Biochemist: This site on the hydrogenase maturation factor HypA mixes charged side chains with nonpolar patches across strands and a helix. How does a nanobody cover the greasy parts without burying charges unpaired?

The target is: MHEMALVRSIMEVVIEEAEAAGAAEVTAVHLEVGEGRDIVIDLFESLFQFLARGSVAENARVVISAVPYRVRCNRCGEEFHLDFKDRLSQTCLGCGADRDYTLISGNELCINKIEAIPRTW

The starting nanobody is: QVQLQESGGGLVQPGGSLRLSCAASGFTVRDATMSWVRQAPGEGREWVSTIRSYGDKTYYADSVEGRFTIARDNVKNTLYLLMDSLKSDDTAVYYCARIVFRPYGPDTIYWGQGTQVTVSS

This is the structural model for those sequences.
Amino acid sequence: MHEMALVRSIMEVVIEEAEAAGAAEVTAVHLEVGEGRDIVIDLFESLFQFLARGSVAENARVVISAVPYRVRCNRCGEEFHLDFKDRLSQTCLGCGADRDYTLISGNELCINKIEAIPRTW
Amino acid sequence: QVQLQESGGGLVQPGGSLRLSCAASGFTVRDATMSWVRQAPGEGREWVSTIRSYGDKTYYADSVEGRFTIARDNVKNTLYLLMDSLKSDDTAVYYCARIVFRPYGPDTIYWGQGTQVTVSS
């Protein structure tokens, strides 16, 4: 299950950064996740908290901003949202080119910011 | 750009009450972990209270628990500290504060210029 491996990777970075910064508790982790990652977002927070038990991040909320899967046609330059589950959406809306495009967005998996309570002020 | 502006301080007798306000811009108070911190003359900063992002969980220093209440108004985007049963030991400059850690950017402490609270007979 690739969600577990991704959540573990994110959790490890969050804990490392929070401990290096002297945090007593991580309260929220803000992520950008591209639609092209094909992740079940609803499970992400509970998996994160499960893996983070006993750490400064065990009660952290995970706030996800979804990034749409968007492409640019290599033939005519038209930009459009691509539903990779729908074969009809794989054709350029402007010129009809089939599967000839470059990705603009939709593969993101990154930590935007971490909110915390520090040990000292 | 993030800005915090504290107000509502003043001179009050022991046993009196005050409400401090912290007007925020550049972010949504509802989605942020916010704290009150105070500094008495000649002393270091002392944490007072925290309200957690994405919920209503609140935390208080032992010295103020039962007397102070942290709250927020999401319509006005404002953090409050309701102070009751004030003592001379509560005399300080009060700051609202937020800390954000960014793995790929600068860690930031946001706080305003403070508001003076003076408790004297």
């Amino acid at each position: 299950m690739h969600e577990m491996a991704l959540v573990r990777s994110i959790m490890e970075v969050v804990i490392e950064e929070a401990e290096a910064a002297g945090a007593a508790e991580v309260t929220a982790v803000h992520l950008e996740v591209g639609e092209g990652r094909d992740i079940v977002i609803d499970l992400f927070e509970s998996l994160f908290q499960f893996l983070a038990r006993g750490s400064v991040a065990e009660n952290a909320r995970v706030v996800i901003s979804a990034v749409p899967y968007r492409v640019r046609c290599n033939r005519c330059g038209e930009e459009f949202h691509l539903d990779f589950k729908d074969r009809l959406s794989q054709t350029c809306l402007g010129c009809g080119a089939d599967r000839d495009y470059t990705l603009i967005s939709g593969n993101e998996l990154c930590i935007n910011k971490i909110e915390a309570i520090p040990r000292t002020w | 750009q993030v800005q915090l502006q504290e107000s509502g301080g003043g001179l009050v007798q022991p046993g009196g009450s005050l409400r401090l306000s912290c007007a925020a811009s550049g972010f949504t108070v509802r989605d942020a972990t916010m704290s009150w911190v105070r500094q008495a003359p000649g002393e270091g900063r002392e944490w007072v209270s925290t309200i957690r992002s994405y919920g209503d969980k609140t935390y208080y220093a032992d010295s103020v628990e039962g007397r102070f209440t942290i709250a927020r108004d999401n319509v006005k985007n404002t953090l409050y500290l309701l102070m009751d049963s004030l003592k001379s030991d509560d005399t300080a400059v009060y700051y609202c504060a937020r800390i954000v850690f960014r793995p790929y950017g600068p860690d930031t402490i946001y706080w305003g210029q403070g508001t003076q609270v003076t408790v004297s007979s």

Structural biologist: Every structure and binding change here comes from computation, with nothing measured. Numbering runs sequentially along each chain, without an antibody scheme.

Biochemist: Does swapping binder Pro103 to Arg, in CDR3, improve or worsen binding?

Structural biologist: It worsens predicted binding. Proline rests against target Glu17 and Ile111. Arginine might seem a partner for that glutamate, but the variant has no reliable placement. Proline's compact, rigid ring may matter more.

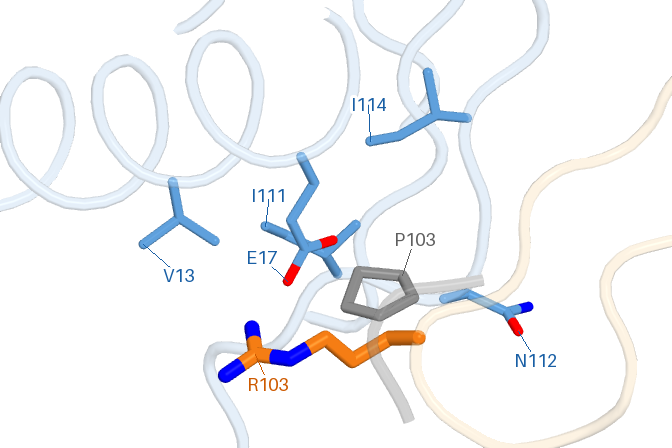
Pro103 to Arg near target Glu17 and Ile111, with the old side chain gray, the new orange and target residues blue. Dashes in these pictures mark polar contacts in a single prediction; the description keeps to bonds found in a majority of the models.

Biochemist: Evaluate Arg98 to Ser with Pro103 to Tyr, both in CDR3: better, worse or equivalent?

Structural biologist: A worse binder, as modelled, with uncertain geometry. It gives up both the proline and arginine's salt bridge to target Glu115, so either could be responsible.

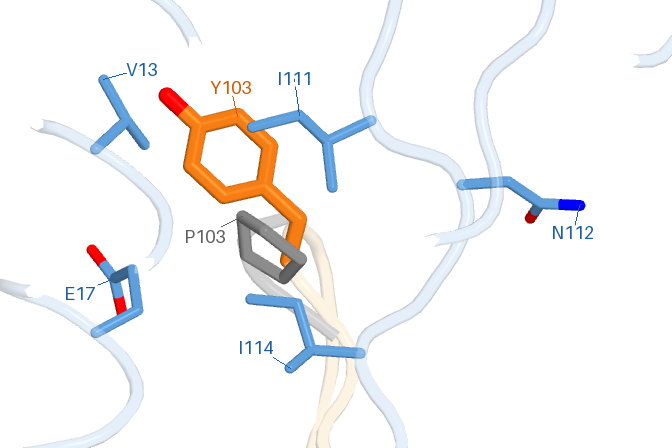
Pro103 to Tyr near target Glu17 and Ile111.

Biochemist: Do Ile99 to Ala, Val100 to Met and Phe101 to Tyr, all in CDR3, strengthen binding?

Structural biologist: Yes, predicted binding strengthens, making this the best design so far. Ala99 keeps target Pro118 but releases target Trp121, which binder Ile109 now meets. Met100 reaches target Glu115 as well as Lys113. Tyr101 trades packing against target Ile114 for Ala23, keeping its backbone hydrogen bond to Ile114. No single swap can take the credit.

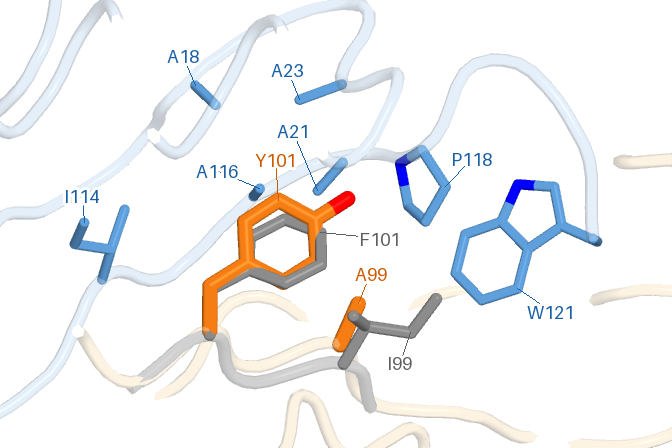
Phe101 to Tyr and Ile99 to Ala near target Ala23, Ile114, Pro118 and Trp121.

Biochemist: Do Thr33 to His and Ser35 to Val in CDR1, with Ala97 to Phe in CDR3, improve or worsen that design?

Structural biologist: They greatly worsen predicted binding, leaving no trustworthy arrangement. Thr33 hydrogen-bonds to target Thr27, while Ser35 and Ala97 lie against target Trp121. Larger residues may crowd these spots.

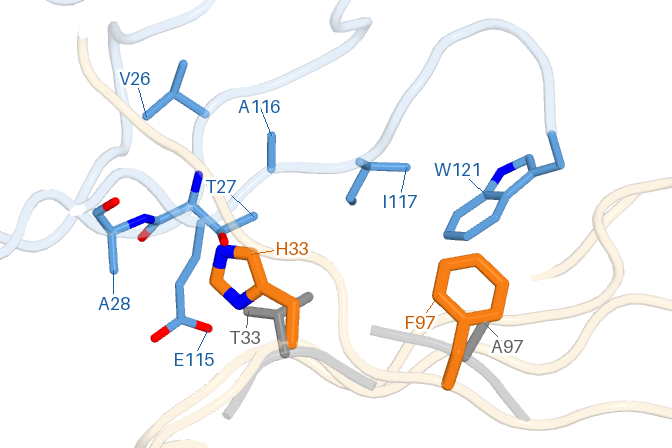
Thr33 to His and Ala97 to Phe, overlaid on the earlier pose, near target Thr27 and Trp121.

Biochemist: How do you rate Asp31 to Ile in CDR1, Tyr59 to His in CDR2 and Tyr101 to Phe?

Structural biologist: A worse binder by prediction. Position 31 only grazes the target, and Phe101 keeps tyrosine's contacts. His59, however, loses the hydrogen bond to target Glu25 and packing against Ile117, making it my suspect. Binder Arg52 and Met100 also shed contacts.

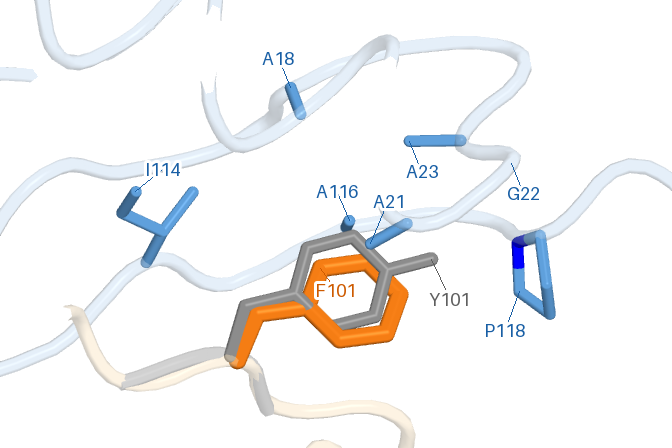
Tyr101 to Phe near target Ala21, Ala23 and Ala116.

Biochemist: Does Thr50 to Met in CDR2, with Pro103 to Lys, strengthen binding?

Structural biologist: No, computed binding gets much weaker. Thr50 touches target Ile117, but the new contacts cannot be read with confidence. Losing the proline again is a plausible cause.

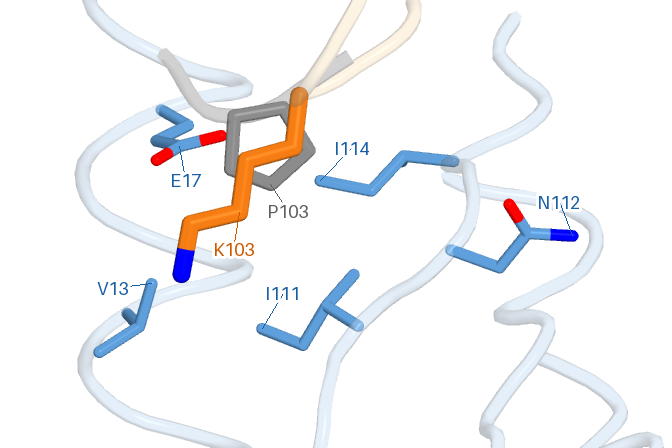
Pro103 to Lys near target Glu17 and Ile111.

Biochemist: Does Thr33 to His, with Ile109 to Arg in CDR3, help or hurt?

Structural biologist: It hurts predicted binding badly, and no clear binding mode emerges. This step removes threonine's hydroxyl and puts a charge where isoleucine covers target Trp121. Either could cost.

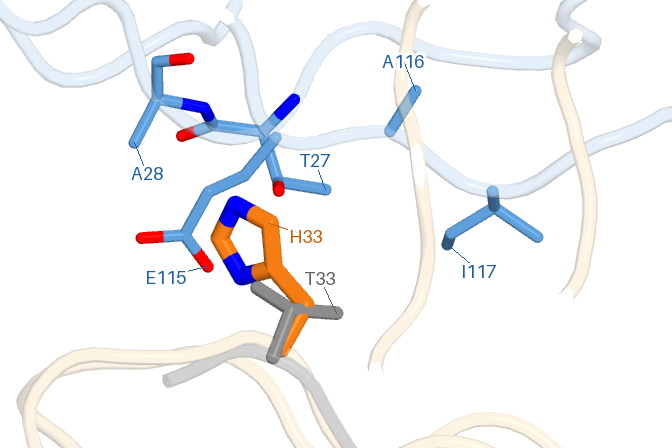
Thr33 to His, overlaid on the earlier pose, near target Thr27 and Glu115.

Biochemist: Evaluate Arg52 to Lys in CDR2, Tyr101 to Phe and Pro103 to Lys.

Structural biologist: A far worse binder in the model, without a dependable placement. Arg52 forms a salt bridge with target Glu25 and hydrogen-bonds to the target backbone at Thr27 and Asn59. Lysine probably cannot reproduce that network, though the missing proline also clouds the result.

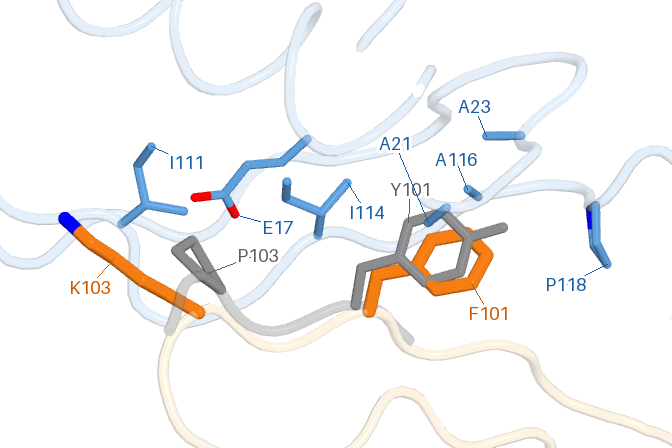
Tyr101 to Phe and Pro103 to Lys near target Glu17, Ala21 and Ile114.

Biochemist: Do Arg52 to Val and Tyr101 to Arg strengthen binding?

Structural biologist: No, expected binding gets much weaker, and the geometry is unresolved. Valine cannot pair with target Glu25, and arginine probably suits the target's alanine patch poorly.

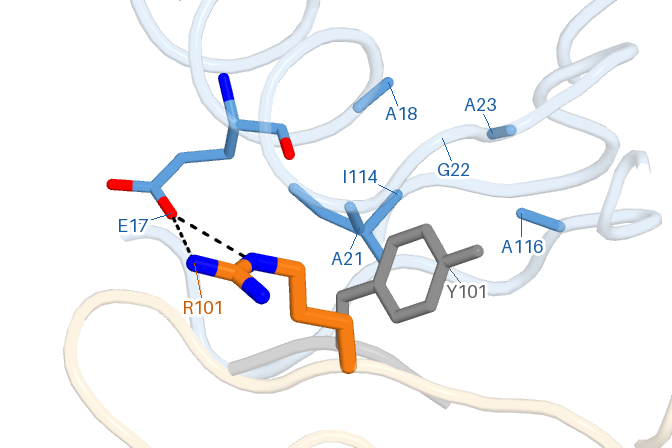
Tyr101 to Arg near target Ala18, Ala21 and Ala116.

Biochemist: Does Tyr54 to Asp in CDR2, with Tyr101 to Ile, improve or worsen binding?

Structural biologist: It improves predicted binding and becomes the best design so far. Asp54 gains a salt bridge to target Arg61, giving up a backbone hydrogen bond there and contact with Val63. Ile101 leaves target Ala23 for Ala18 and Ile114, retaining its backbone bond, while binder Met100 loses target Glu115. Charge pairing, snugger nonpolar packing or both could explain the gain.

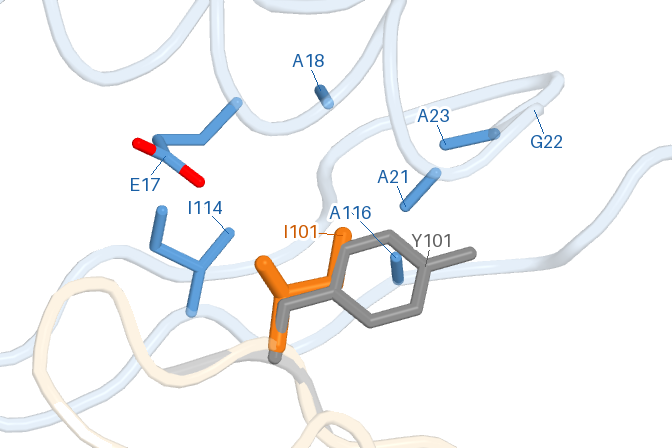
Tyr101 to Ile near target Ala18, Ala21 and Ile114.

Biochemist: Ser35 to Tyr, Thr50 to Phe and Met100 to Val: better, worse or equivalent?

Structural biologist: Far worse, as computed, with no credible docking. The original residues touch target Trp121, Ile117 and Lys113, respectively. Tyrosine may be too large beside the tryptophan, but this step cannot establish that.

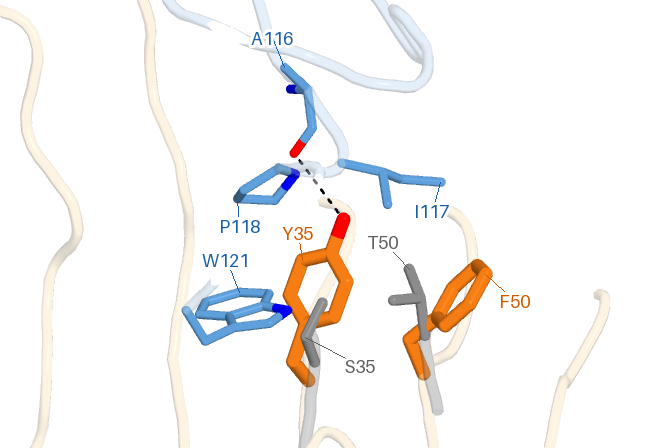
Ser35 to Tyr and Thr50 to Phe near target Ile117 and Trp121.

Biochemist: Does Thr33 to His alone strengthen binding?

Structural biologist: No, predicted binding gets much weaker. Threonine fits against target Thr27, hydrogen-bonds to it, and makes a backbone hydrogen bond with target Glu115. The histidine variant cannot be placed reliably, perhaps because the ring disrupts that fit. This swap could suffice to explain the earlier losses that include it.

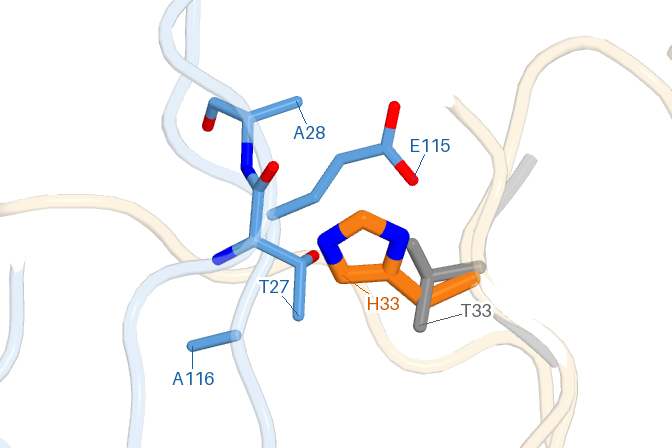
Thr33 to His, overlaid on the earlier pose, near target Thr27, Ala28 and Glu115.

Biochemist: Does Met100 to Val alone improve or worsen binding?

Structural biologist: It improves modelled binding, so this reversion joins the best design so far. Both residues touch target Lys113, but binder Pro103 now also reaches target Ile114. Branched valine may steady the loop.

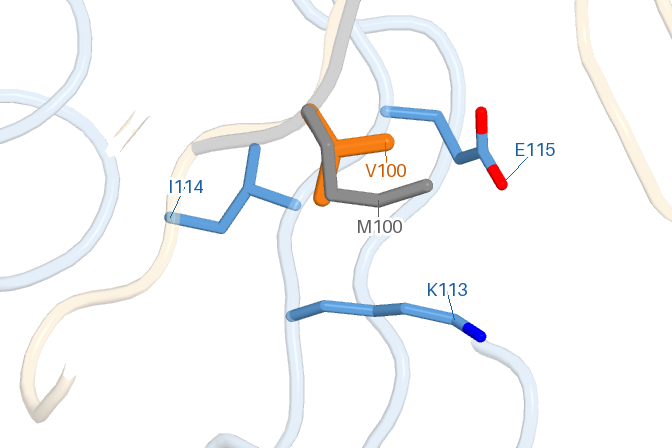
Met100 to Val near target Lys113, Ile114 and Glu115.

Biochemist: Evaluate Arg52 to Lys with Val100 to Asp.

Structural biologist: A worse binder by prediction. Lysine keeps the salt bridge to target Glu25 but loses the hydrogen bonds to the target backbone. Aspartate only brushes target Lys113, despite their opposite charges. Binder Tyr59 also loses its contacts, and a new hydrogen bond from binder Ser53 to target Arg61 apparently fails to compensate.

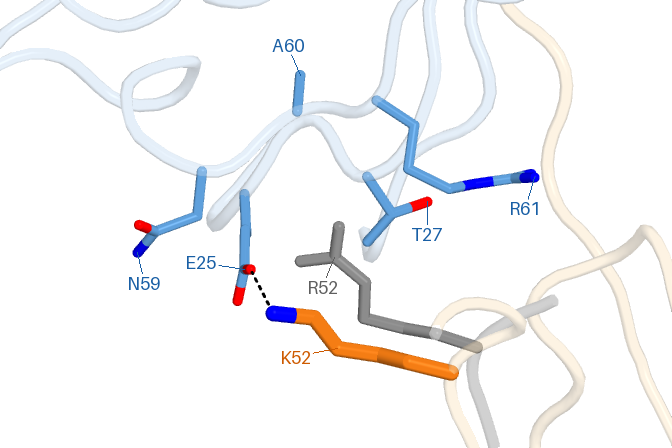
Arg52 to Lys near target Glu25, Thr27 and Asn59.

Biochemist: Does Asp31 to Ser strengthen binding?

Structural biologist: No, predicted binding stays about the same, and aspartate remains. Either residue merely skims target His30 and Glu115.

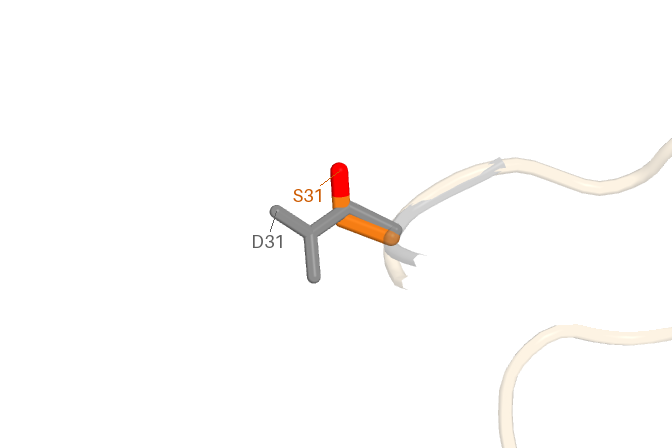
Asp31 to Ser, with no target residue close enough to draw.

Biochemist: Does Thr50 to Phe alone improve or worsen binding?

Structural biologist: Neither; it looks neutral in the model, so threonine stays. Phenylalanine still meets target Ile117. Binder Thr33 gains contact there but loses its backbone bond with target Glu115, and binder Tyr59 releases target Glu25. Since neither Phe50 nor Val100 hurts alone, Tyr35 is the likely culprit in their combined step.

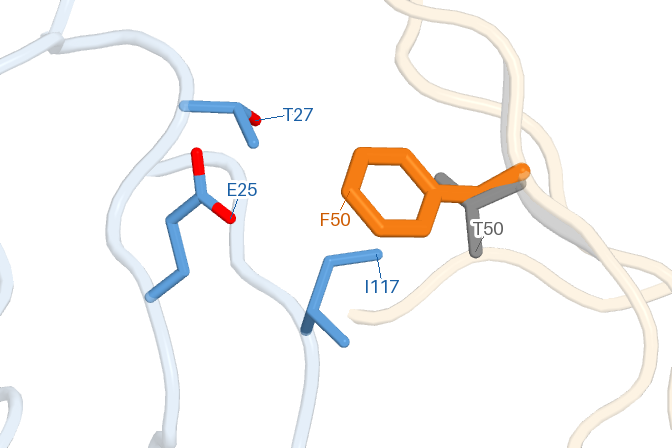
Thr50 to Phe near target Glu25, Thr27 and Ile117.

Biochemist: Which design comes out best overall?

Structural biologist: The one carrying Tyr54 to Asp, Ile99 to Ala and Phe101 to Ile, predicted to bind far better than the start, with a confidently modelled interface.

Its sequence is: QVQLQESGGGLVQPGGSLRLSCAASGFTVRDATMSWVRQAPGEGREWVSTIRSDGDKTYYADSVEGRFTIARDNVKNTLYLLMDSLKSDDTAVYYCARAVIRPYGPDTIYWGQGTQVTVSS

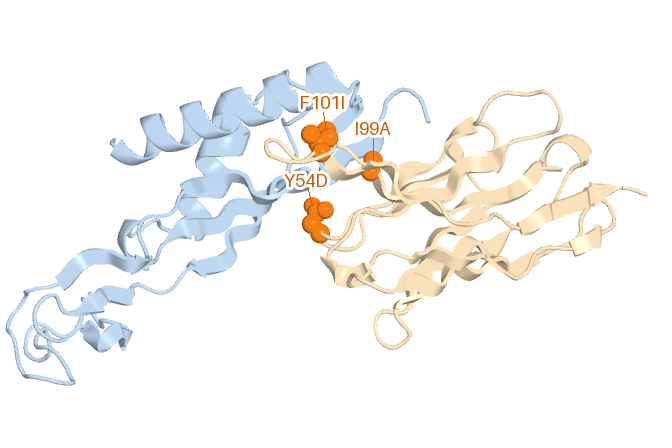
The final complex, with the target pale blue, the binder pale orange and side chains that differ from the start as orange spheres.

Biochemist: So what does this target want from a binder?

Structural biologist: The predictions favor a compact, nonpolar stretch in CDR3. Ala99 and Ile101 pair their backbones with target Ala116 and Ile114, the isoleucine side chain covers the target's alanine patch, and Val100 is preferred to methionine. Keep Pro103, since every variant replacing it fares worse.

They also favor specific polar partners: Thr33 for target Thr27, and Arg52 and Tyr59 around target Glu25, although those last two are only changed in combination. Arg98 pairs with target Glu115. Asp54 lies against target Arg61, but their salt bridge is absent from the final model.

Target Trp121 is surrounded by the binder's framework residues Val37, Arg45, Trp47 and Trp111, along with Ile109 and the small Ser35 and Ala97. The predictions argue against histidine at binder position 33 and, less directly, against bulk at 35 and 97 or charge at 100, 101 and 109. They tolerate serine at 31 and phenylalanine at 50 without rewarding either.